# A nanobody against a HicB family antitoxin

The target is a HicB family antitoxin from a type II toxin-antitoxin system of Micrococcales, possibly a single domain of the protein. Its site spans strands, loops and a helix, mixing aromatic side chains with many acidic ones. All structures and binding effects here are computational predictions, with no experimental measurements behind them.

Target sequence: MSTWHYLPVFVEDEAKVEYSICEVFLDDDGLLEAWTEICSIAASGESADELRSDLEYMLNDVACWAPVRFSDLTVGMRLHPTQSHSA

Starting nanobody: QVQLQESGGGLVQPGGSLRLSCAASGSTSGIKFMGWYRQVPGKERELVATINNNGNTMFADSARGRFTISRGNAKNTVYLQMNNLKPEDTAVYYCWSRLLGDPESATWGQGTQVTVSS

Here is the predicted structure of the unmutated complex.
């Protein structure tokens, strides 16, 4: 019943911002249940095709989800899709 | 297909420790996550801990700081080390796994009982 996807996150350190990817689990109501406790993961697979597929999932999720400050992640929060104007 | 076999459950006193093991067999290529959920009778299964194919971990708030998750050198076995156990940790603990790109639910083990009681 729970689901997961990739999520763009960012960390700020004084004058620097770094974006990266984490994995998130959502409960049946779509609320954040858990996430990767280190905000740095790499695509992988047991073949070049599987690696490519993982990269495509990452790209799609980065495009579809609004980035979240990593330190703001908390159980029960709602994640938001990226809003874009279609003209 | 993936098959999961758990071991290590049992009865322990409050403050004690247990280590659960889960071995995956069958079609284990492409496993994205392995980990543990638990279920108290009459309640829904809840996440305890997971480890991804990069070695990164996630924990539920109730487990953070007391439980650790690791995997064996072959990456087909995961261990849940549970320390400072409390009566509230009493539950059936299920190993689970999820494949990359699988739109369906996780694969589940049969469960192992953990009972924390004086």
């Amino acid at each position: 019943m729970s689901t997961w996807h990739y999520l763009p996150v960012f960390v700020e350190d004084e004058a620097k911002v770094e974006y990266s990817i984490c994995e998130v689990f959502l409960d049946d109501d779509g609320l954040l249940e858990a996430w990767t406790e280190i905000c740095s993961i790499a695509a992988s697979g047991e073949s070049a095709d599987e690696l490519r597929s993982d990269l495509e999932y990452m790209l799609n999720d980065v495009a579809c989800w609004a980035p979240v400050r990593f330190s703001d992640l908390t159980v029960g929060m709602r994640l938001h899709p990226t809003q874009s104007h279609s003209a | 297909q993936v098959q999961l076999q758990e071991s290590g459950g049992g009865l322990v006193q409050p403050g004690g420790s247990l280590r659960l093991s889960c071995a995956a067999s069958g079609s284990t290529s492409g496993i994205k996550f392995m980990g543990w959920y638990r279920q108290v009778p009459g309640k829904e299964r809840e996440l305890v801990a997971t480890i991804n194919n990069n070695g990164n971990t996630m924990f539920a708030d109730s487990a953070r700081g007391r439980f650790t998750i690791s995997r064996g050198n072959a990456k087909n076995t995961v261990y849940l080390q549970m320390n400072n156990l409390k009566p509230e940790d009493t539950a059936v603990y299920y190993c689970w796994s999820r494949l990359l790109g699988d739109p369906e639910s996780a694969t589940w083990g049969q469960g192992t009982q953990v009972t924390v009681s004086s």

Numbering is sequential along each chain and follows no antibody scheme. Each design mutates the incumbent, the best nanobody so far, and is compared with it.

## 1. Positions 32, 58 and 98

The nanobody receives arginine in place of Lys32, leucine in place of Met58 and proline in place of Arg98. Lys32 (CDR1) forms a salt bridge with target Glu23, Met58 (CDR2) lies against target Phe25 and its neighbours, and Arg98 (CDR3) rests on target Trp4. Predicted binding is weaker. No reliable pose emerges, and any of these mutations could be responsible.

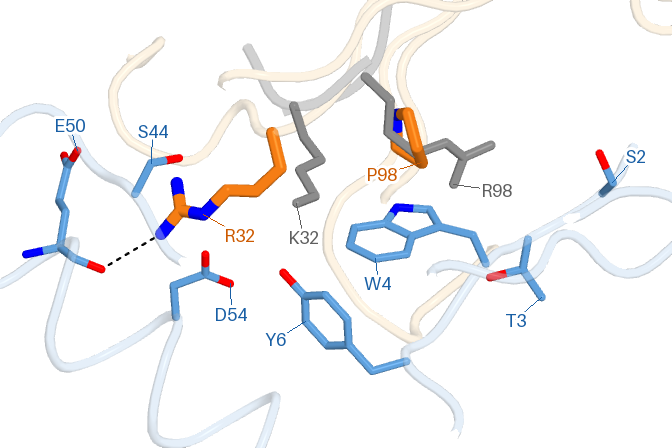
Arginine for Lys32 and proline for Arg98 near target Trp4 and Tyr6, with old side chains gray, new ones orange and target residues blue. In every panel, a dashed line is a polar contact in that particular model; some don't hold up in repeat predictions, and the text doesn't count them.

## 2. Positions 33, 52 and 56

This design has tryptophan in place of Phe33, glutamine in place of Asn52 and glycine in place of Asn56. Phe33 contacts target Trp4, Glu23 and Phe25; in CDR2, Asn52 hydrogen-bonds to target Glu23 and Asn56 touches target Thr36 and Ile41. The combination is expected to hurt. The pose is uncertain, but larger side chains may crowd the space around Glu23.

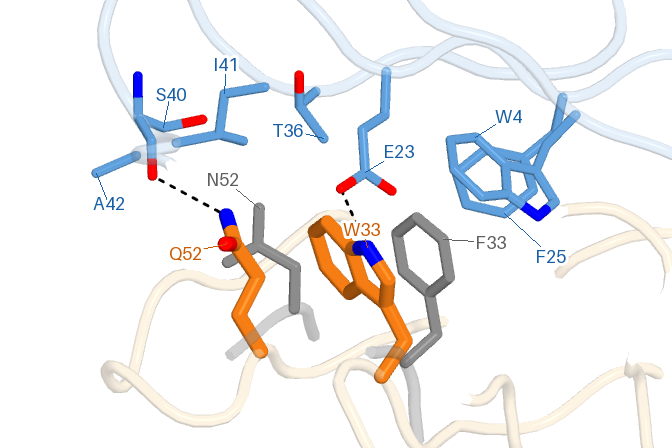
Tryptophan for Phe33 and glutamine for Asn52, with target Trp4, Glu23 and Phe25.

## 3. Positions 33 and 57

Next come arginine in place of Phe33, the ring against target Trp4 and Phe25, and asparagine in place of Thr57, whose backbone pairs with that of target Glu37. The predicted effect is negative, and no dependable pose results. Even beside an acid, arginine may be a poor substitute for aromatic packing.

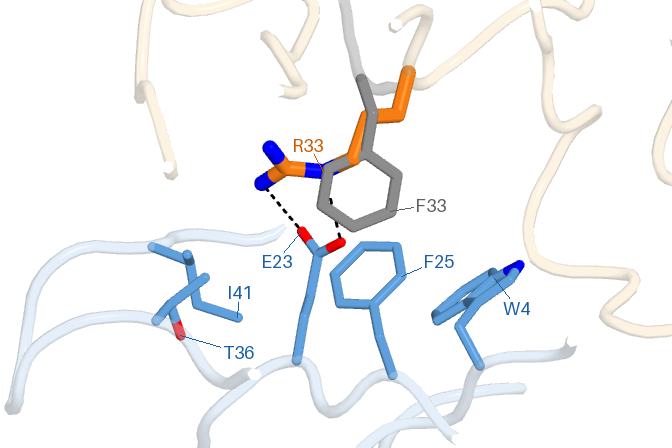
Arginine for Phe33, with target Trp4, Glu23 and Phe25.

## 4. Position 52

The sole mutation is aspartate in place of Asn52, a hydrogen-bond partner of target Glu23. Predicted binding is stronger, and this design becomes the incumbent. Asp52 still lies against Glu23 but trades the hydrogen bond for a nearby like charge, so local chemistry does not explain the gain. New contacts elsewhere may contribute: nanobody Ser29 hydrogen-bonds to target Glu46, and nanobody Phe59 leans on target Glu37.

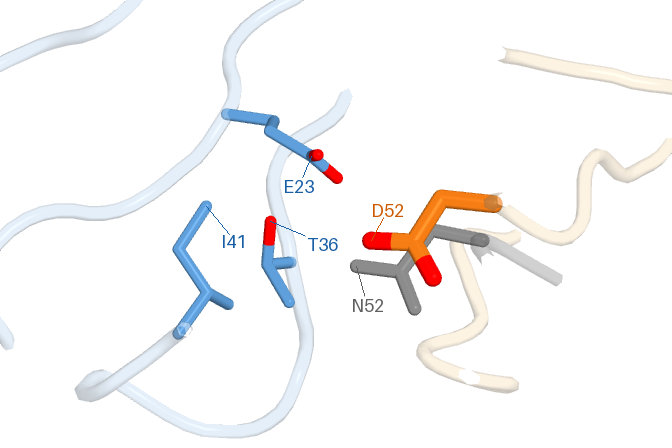
Aspartate for Asn52, with target Glu23, Thr36 and Ile41.

## 5. Positions 52 and 101

The nanobody takes glutamate in place of Asp52, beside target Glu23, and alanine in place of Gly101, whose backbone hydrogen-bonds to target Tyr57. The pair is expected to hurt greatly. The complex cannot be modelled with confidence, though the longer acid might press its charge closer to Glu23.

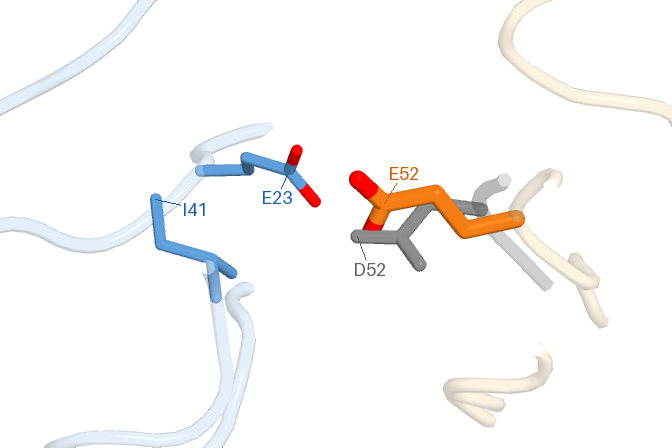
Glutamate for Asp52, with target Glu23 and Ile41.

## 6. Position 30

CDR1 carries isoleucine in place of Gly30, which only grazes target Glu46 and Glu50. The predicted effect is negative. Ile30 settles against target Gly45 and Glu46, while nanobody Ser29 loses hydrogen bonds to both glutamates and Asn54 loses its bond to target Ser44. The branched side chain probably displaces useful polar contacts.

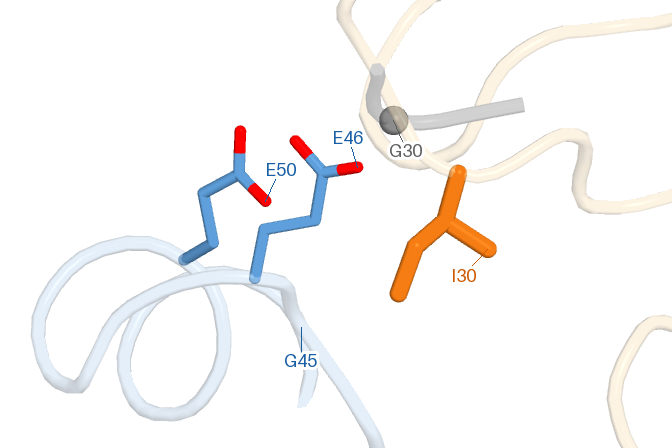
Isoleucine for Gly30, with target Gly45, Glu46 and Glu50.

## 7. Positions 99 and 101

CDR3 has lysine in place of Leu99, which makes no lasting target contact, and tyrosine in place of Gly101, next to target Tyr57. The pair is expected to help, and both mutations enter the incumbent. Tyr101 lies along the target helix at Glu50, Ser53 and Tyr57 and hydrogen-bonds to the Glu50 backbone. That added coverage is a plausible cause, although Lys99, still out of steady contact, may contribute charge favourable to an acidic target.

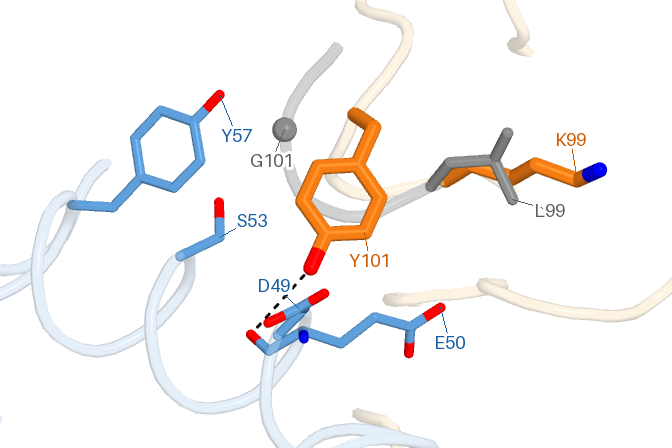
Tyrosine for Gly101 and lysine for Leu99, with target Glu50, Ser53 and Tyr57.

## 8. Positions 33, 56 and 57

This design combines isoleucine in place of Phe33, methionine in place of Asn56 and lysine in place of Thr57. The old residues meet the target at its Trp4 and Phe25 patch, Ile41 and Glu37, respectively. Predicted binding is much weaker. Met56 adds contact with target Ile38 and Lys57 keeps the backbone pairing, but Ile33 reaches only Phe25. Nanobody Lys32 also switches from target Glu23 to Asp54, and Arg98 leaves Trp4, suggesting that the missing ring unsettles its neighbours.

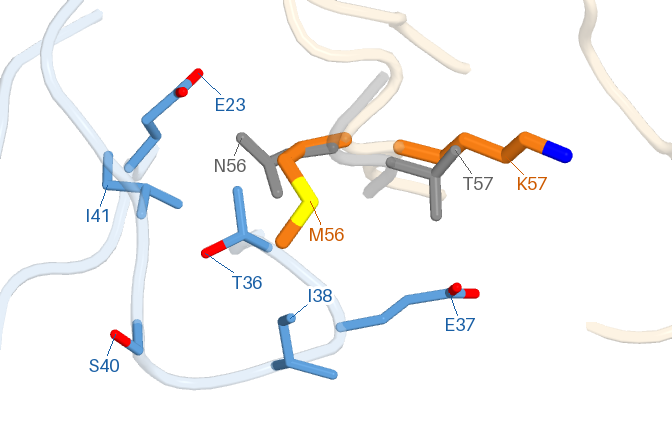
Methionine for Asn56 and lysine for Thr57, with target Glu37, Ile38 and Ile41.

## 9. Position 29

CDR1 receives tyrosine in place of Ser29, which hydrogen-bonds to target Glu46. Predicted binding is essentially unchanged, so the incumbent stays. Tyr29 rests on Glu46 and bonds to target Ser47, while nanobody Tyr101 loses some of its hold on the helix. Gains and losses may cancel.

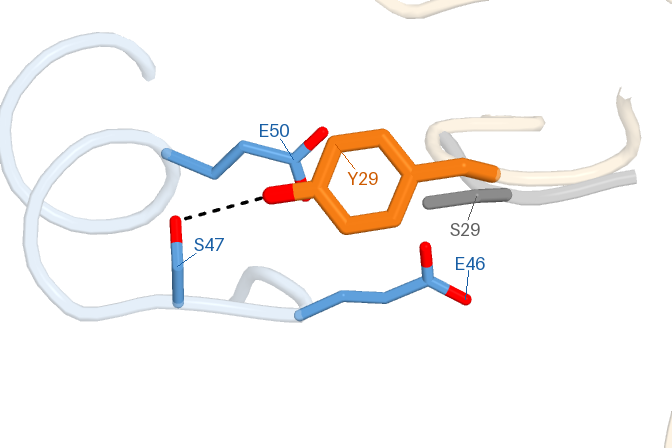
Tyrosine for Ser29, with target Glu46, Ser47 and Glu50.

## 10. Positions 52 and 101

Here the nanobody has tyrosine in place of Asp52, against target Glu23, and tryptophan in place of Tyr101, against the target helix. The predicted effect is strongly negative. No trustworthy pose is found; either larger side chain could be too bulky.

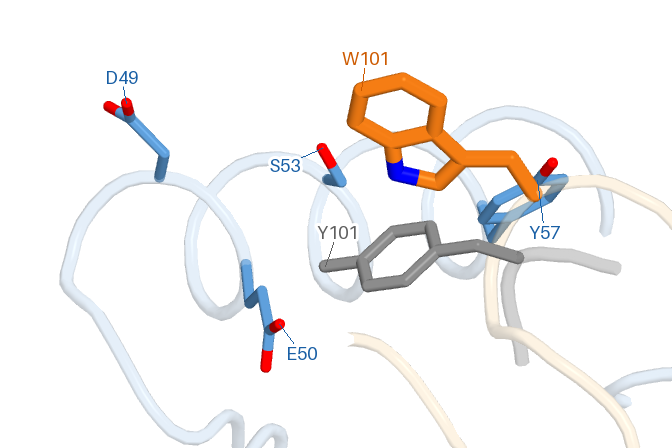
Tryptophan for Tyr101, with target Glu50, Ser53 and Tyr57.

## 11. Positions 52 and 57

CDR2 takes methionine in place of Asp52, the neighbour of target Glu23, and glycine in place of Thr57, the backbone partner of target Glu37. Predicted binding is far weaker, with the pose unresolved. Methionine may fit poorly, or glycine may loosen the backbone pairing.

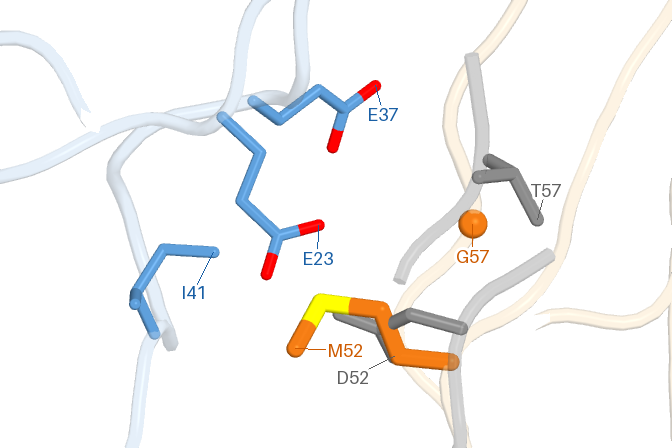
Methionine for Asp52 and glycine for Thr57, with target Glu23 and Glu37.

## 12. Position 56

The only mutation is serine in place of Asn56, which lies on target Ile41. It is expected to hurt. Ser56 hydrogen-bonds to target Ser40, but nanobody Thr57 and Phe59 lose contacts with target Glu37, and Tyr101 loses its bond to target Glu50. The new bonding may pull CDR2 out of position.

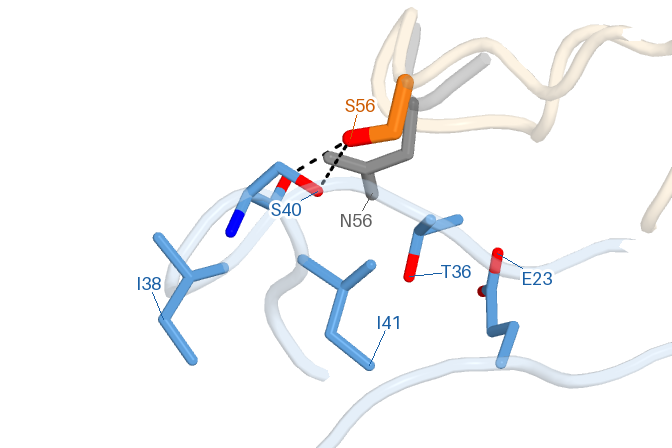
Serine for Asn56, with target Ser40 and Ile41.

## 13. Positions 52 and 98

This design has asparagine in place of Asp52, beside target Glu23, and proline in place of Arg98, which rests on target Trp4. Predicted binding is much weaker. Asn52 regains its hydrogen bond and Pro98 still touches Trp4, yet the pose shifts and nanobody Lys32 trades target Glu23 for Asp54. The reversal undoes an earlier predicted gain, and proline may also distort CDR3.

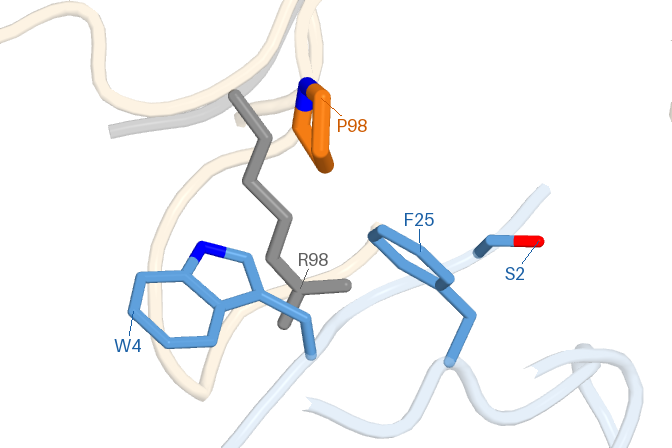
Proline for Arg98 near target Ser2, Trp4 and Phe25, with the old binder laid onto the new pose.

## 14. Positions 50 and 101

The nanobody carries aspartate in place of Thr50, a CDR2 residue against target Phe25, and phenylalanine in place of Tyr101, which bonds to the backbone of target Glu50. The predicted effect is sharply negative, and the pose is unreliable. Placing a charge against Phe25 could be costly, as could removing the tyrosine hydroxyl.

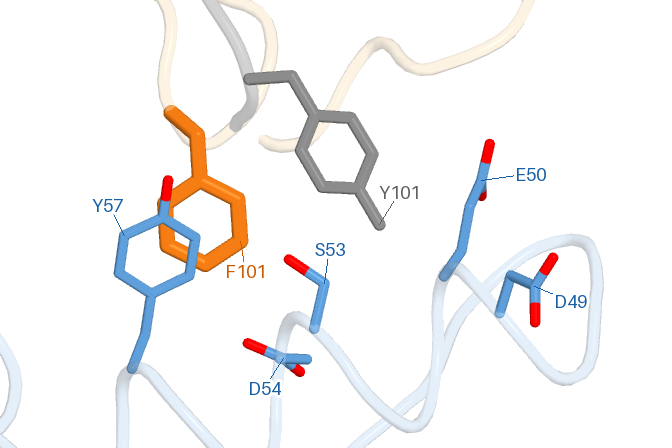
Phenylalanine for Tyr101 near target Glu50, Ser53 and Tyr57, with the variant laid onto the earlier design's pose.

## 15. Position 29

CDR1 has lysine in place of Ser29, the hydrogen-bond partner of target Glu46. The predicted effect is about neutral, and the incumbent stands. Lys29 merely brushes target Glu46 and Glu50, suggesting that proximity to acids does little without a settled salt bridge.

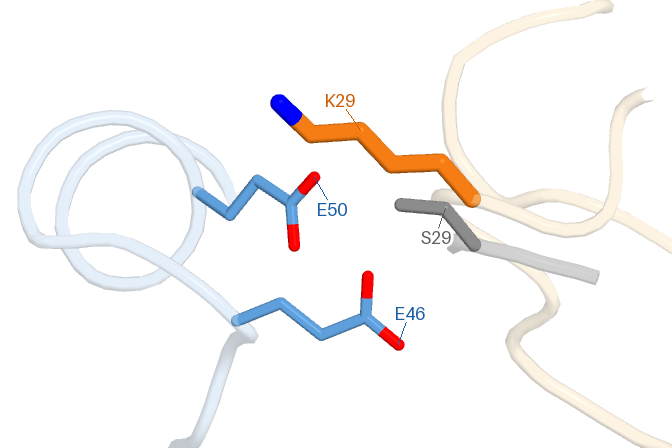
Lysine for Ser29, with target Glu46 and Glu50.

## 16. Positions 33 and 54

The mutations are valine in place of Phe33, against target Trp4 and Phe25, and leucine in place of Asn54, which hydrogen-bonds to target Ala42 and Ser44. Together they are expected to hurt badly. No convincing pose appears. Valine may underfill the aromatic patch, and leucine may suit the polar loop poorly.

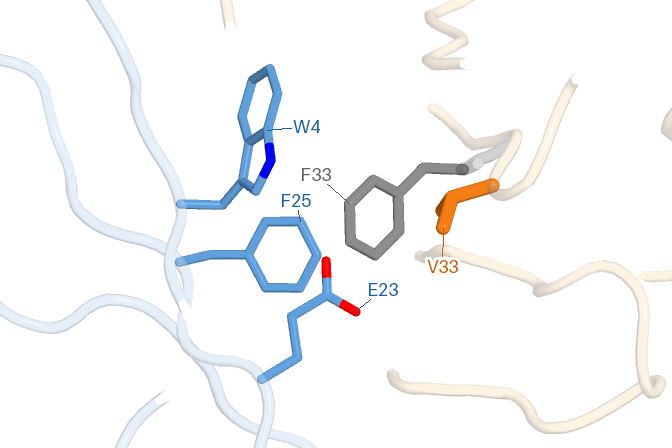
Valine for Phe33, with target Trp4, Glu23 and Phe25.

## 17. Positions 29, 54 and 103

This design has tyrosine in place of Ser29, glycine in place of Asn54 and arginine in place of Pro103. Ser29 bonds to target Glu46 and Asn54 to target Ala42 and Ser44, while Pro103 (CDR3) makes no steady contact. Predicted binding is stronger, and all three mutations are kept.

Tyr29 and Gly54 hardly touch the target. Arg103 lies against target Trp4, His5 and Tyr57, forms a salt bridge with Asp61 and bonds through its backbone to Thr3. It is the likeliest contributor, although it is never tested alone. Nanobody Lys32 and Arg64 also gain salt bridges, to target Asp54 and Glu37 respectively.

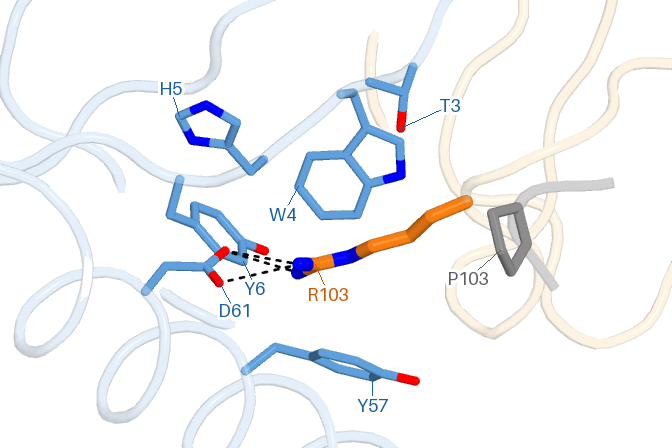
Arginine for Pro103 near target Trp4, His5, Tyr57 and Asp61, with the old binder laid onto the new pose.

## The resulting nanobody

Design 17 is the best overall, carrying Tyr29, Asp52, Gly54, Lys99, Tyr101 and Arg103. Its predicted binding is far stronger than that of the starting nanobody, though confidence in the modelled interface is only moderate.

Final sequence: QVQLQESGGGLVQPGGSLRLSCAASGSTYGIKFMGWYRQVPGKERELVATIDNGGNTMFADSARGRFTISRGNAKNTVYLQMNNLKPEDTAVYYCWSRKLYDRESATWGQGTQVTVSS

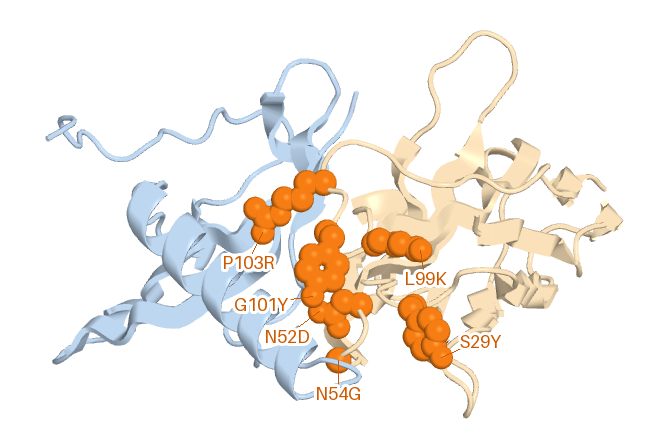
The final complex, with the target pale blue, the nanobody pale orange and side chains that differ from the start as orange spheres.

## What this target wants from a binder

The predictions favour nonpolar cover for target Trp4 and Phe25, supplied by nanobody Phe33, Met58, Trp96 and Leu100. Around it, they favour basic side chains that reach specific target acids: Lys32 to Glu23 and Asp54, Arg64 to Glu37, and Arg103 to Asp61. Nanobody Arg98 adds packing on Trp4, and Tyr101 covers the target helix at Ser53 and Tyr57.

In CDR2, the models prefer aspartate to asparagine at 52 despite the neighbouring acid, and asparagine to serine at 56, where it accompanies intact backbone bonding to target Glu37. Position 29 tolerates serine, tyrosine or lysine.

The predictions argue against isoleucine at 30. They also discourage replacing Phe33, lengthening the side chain at 52 or placing proline at 98, although those mutations appear only in combination with others.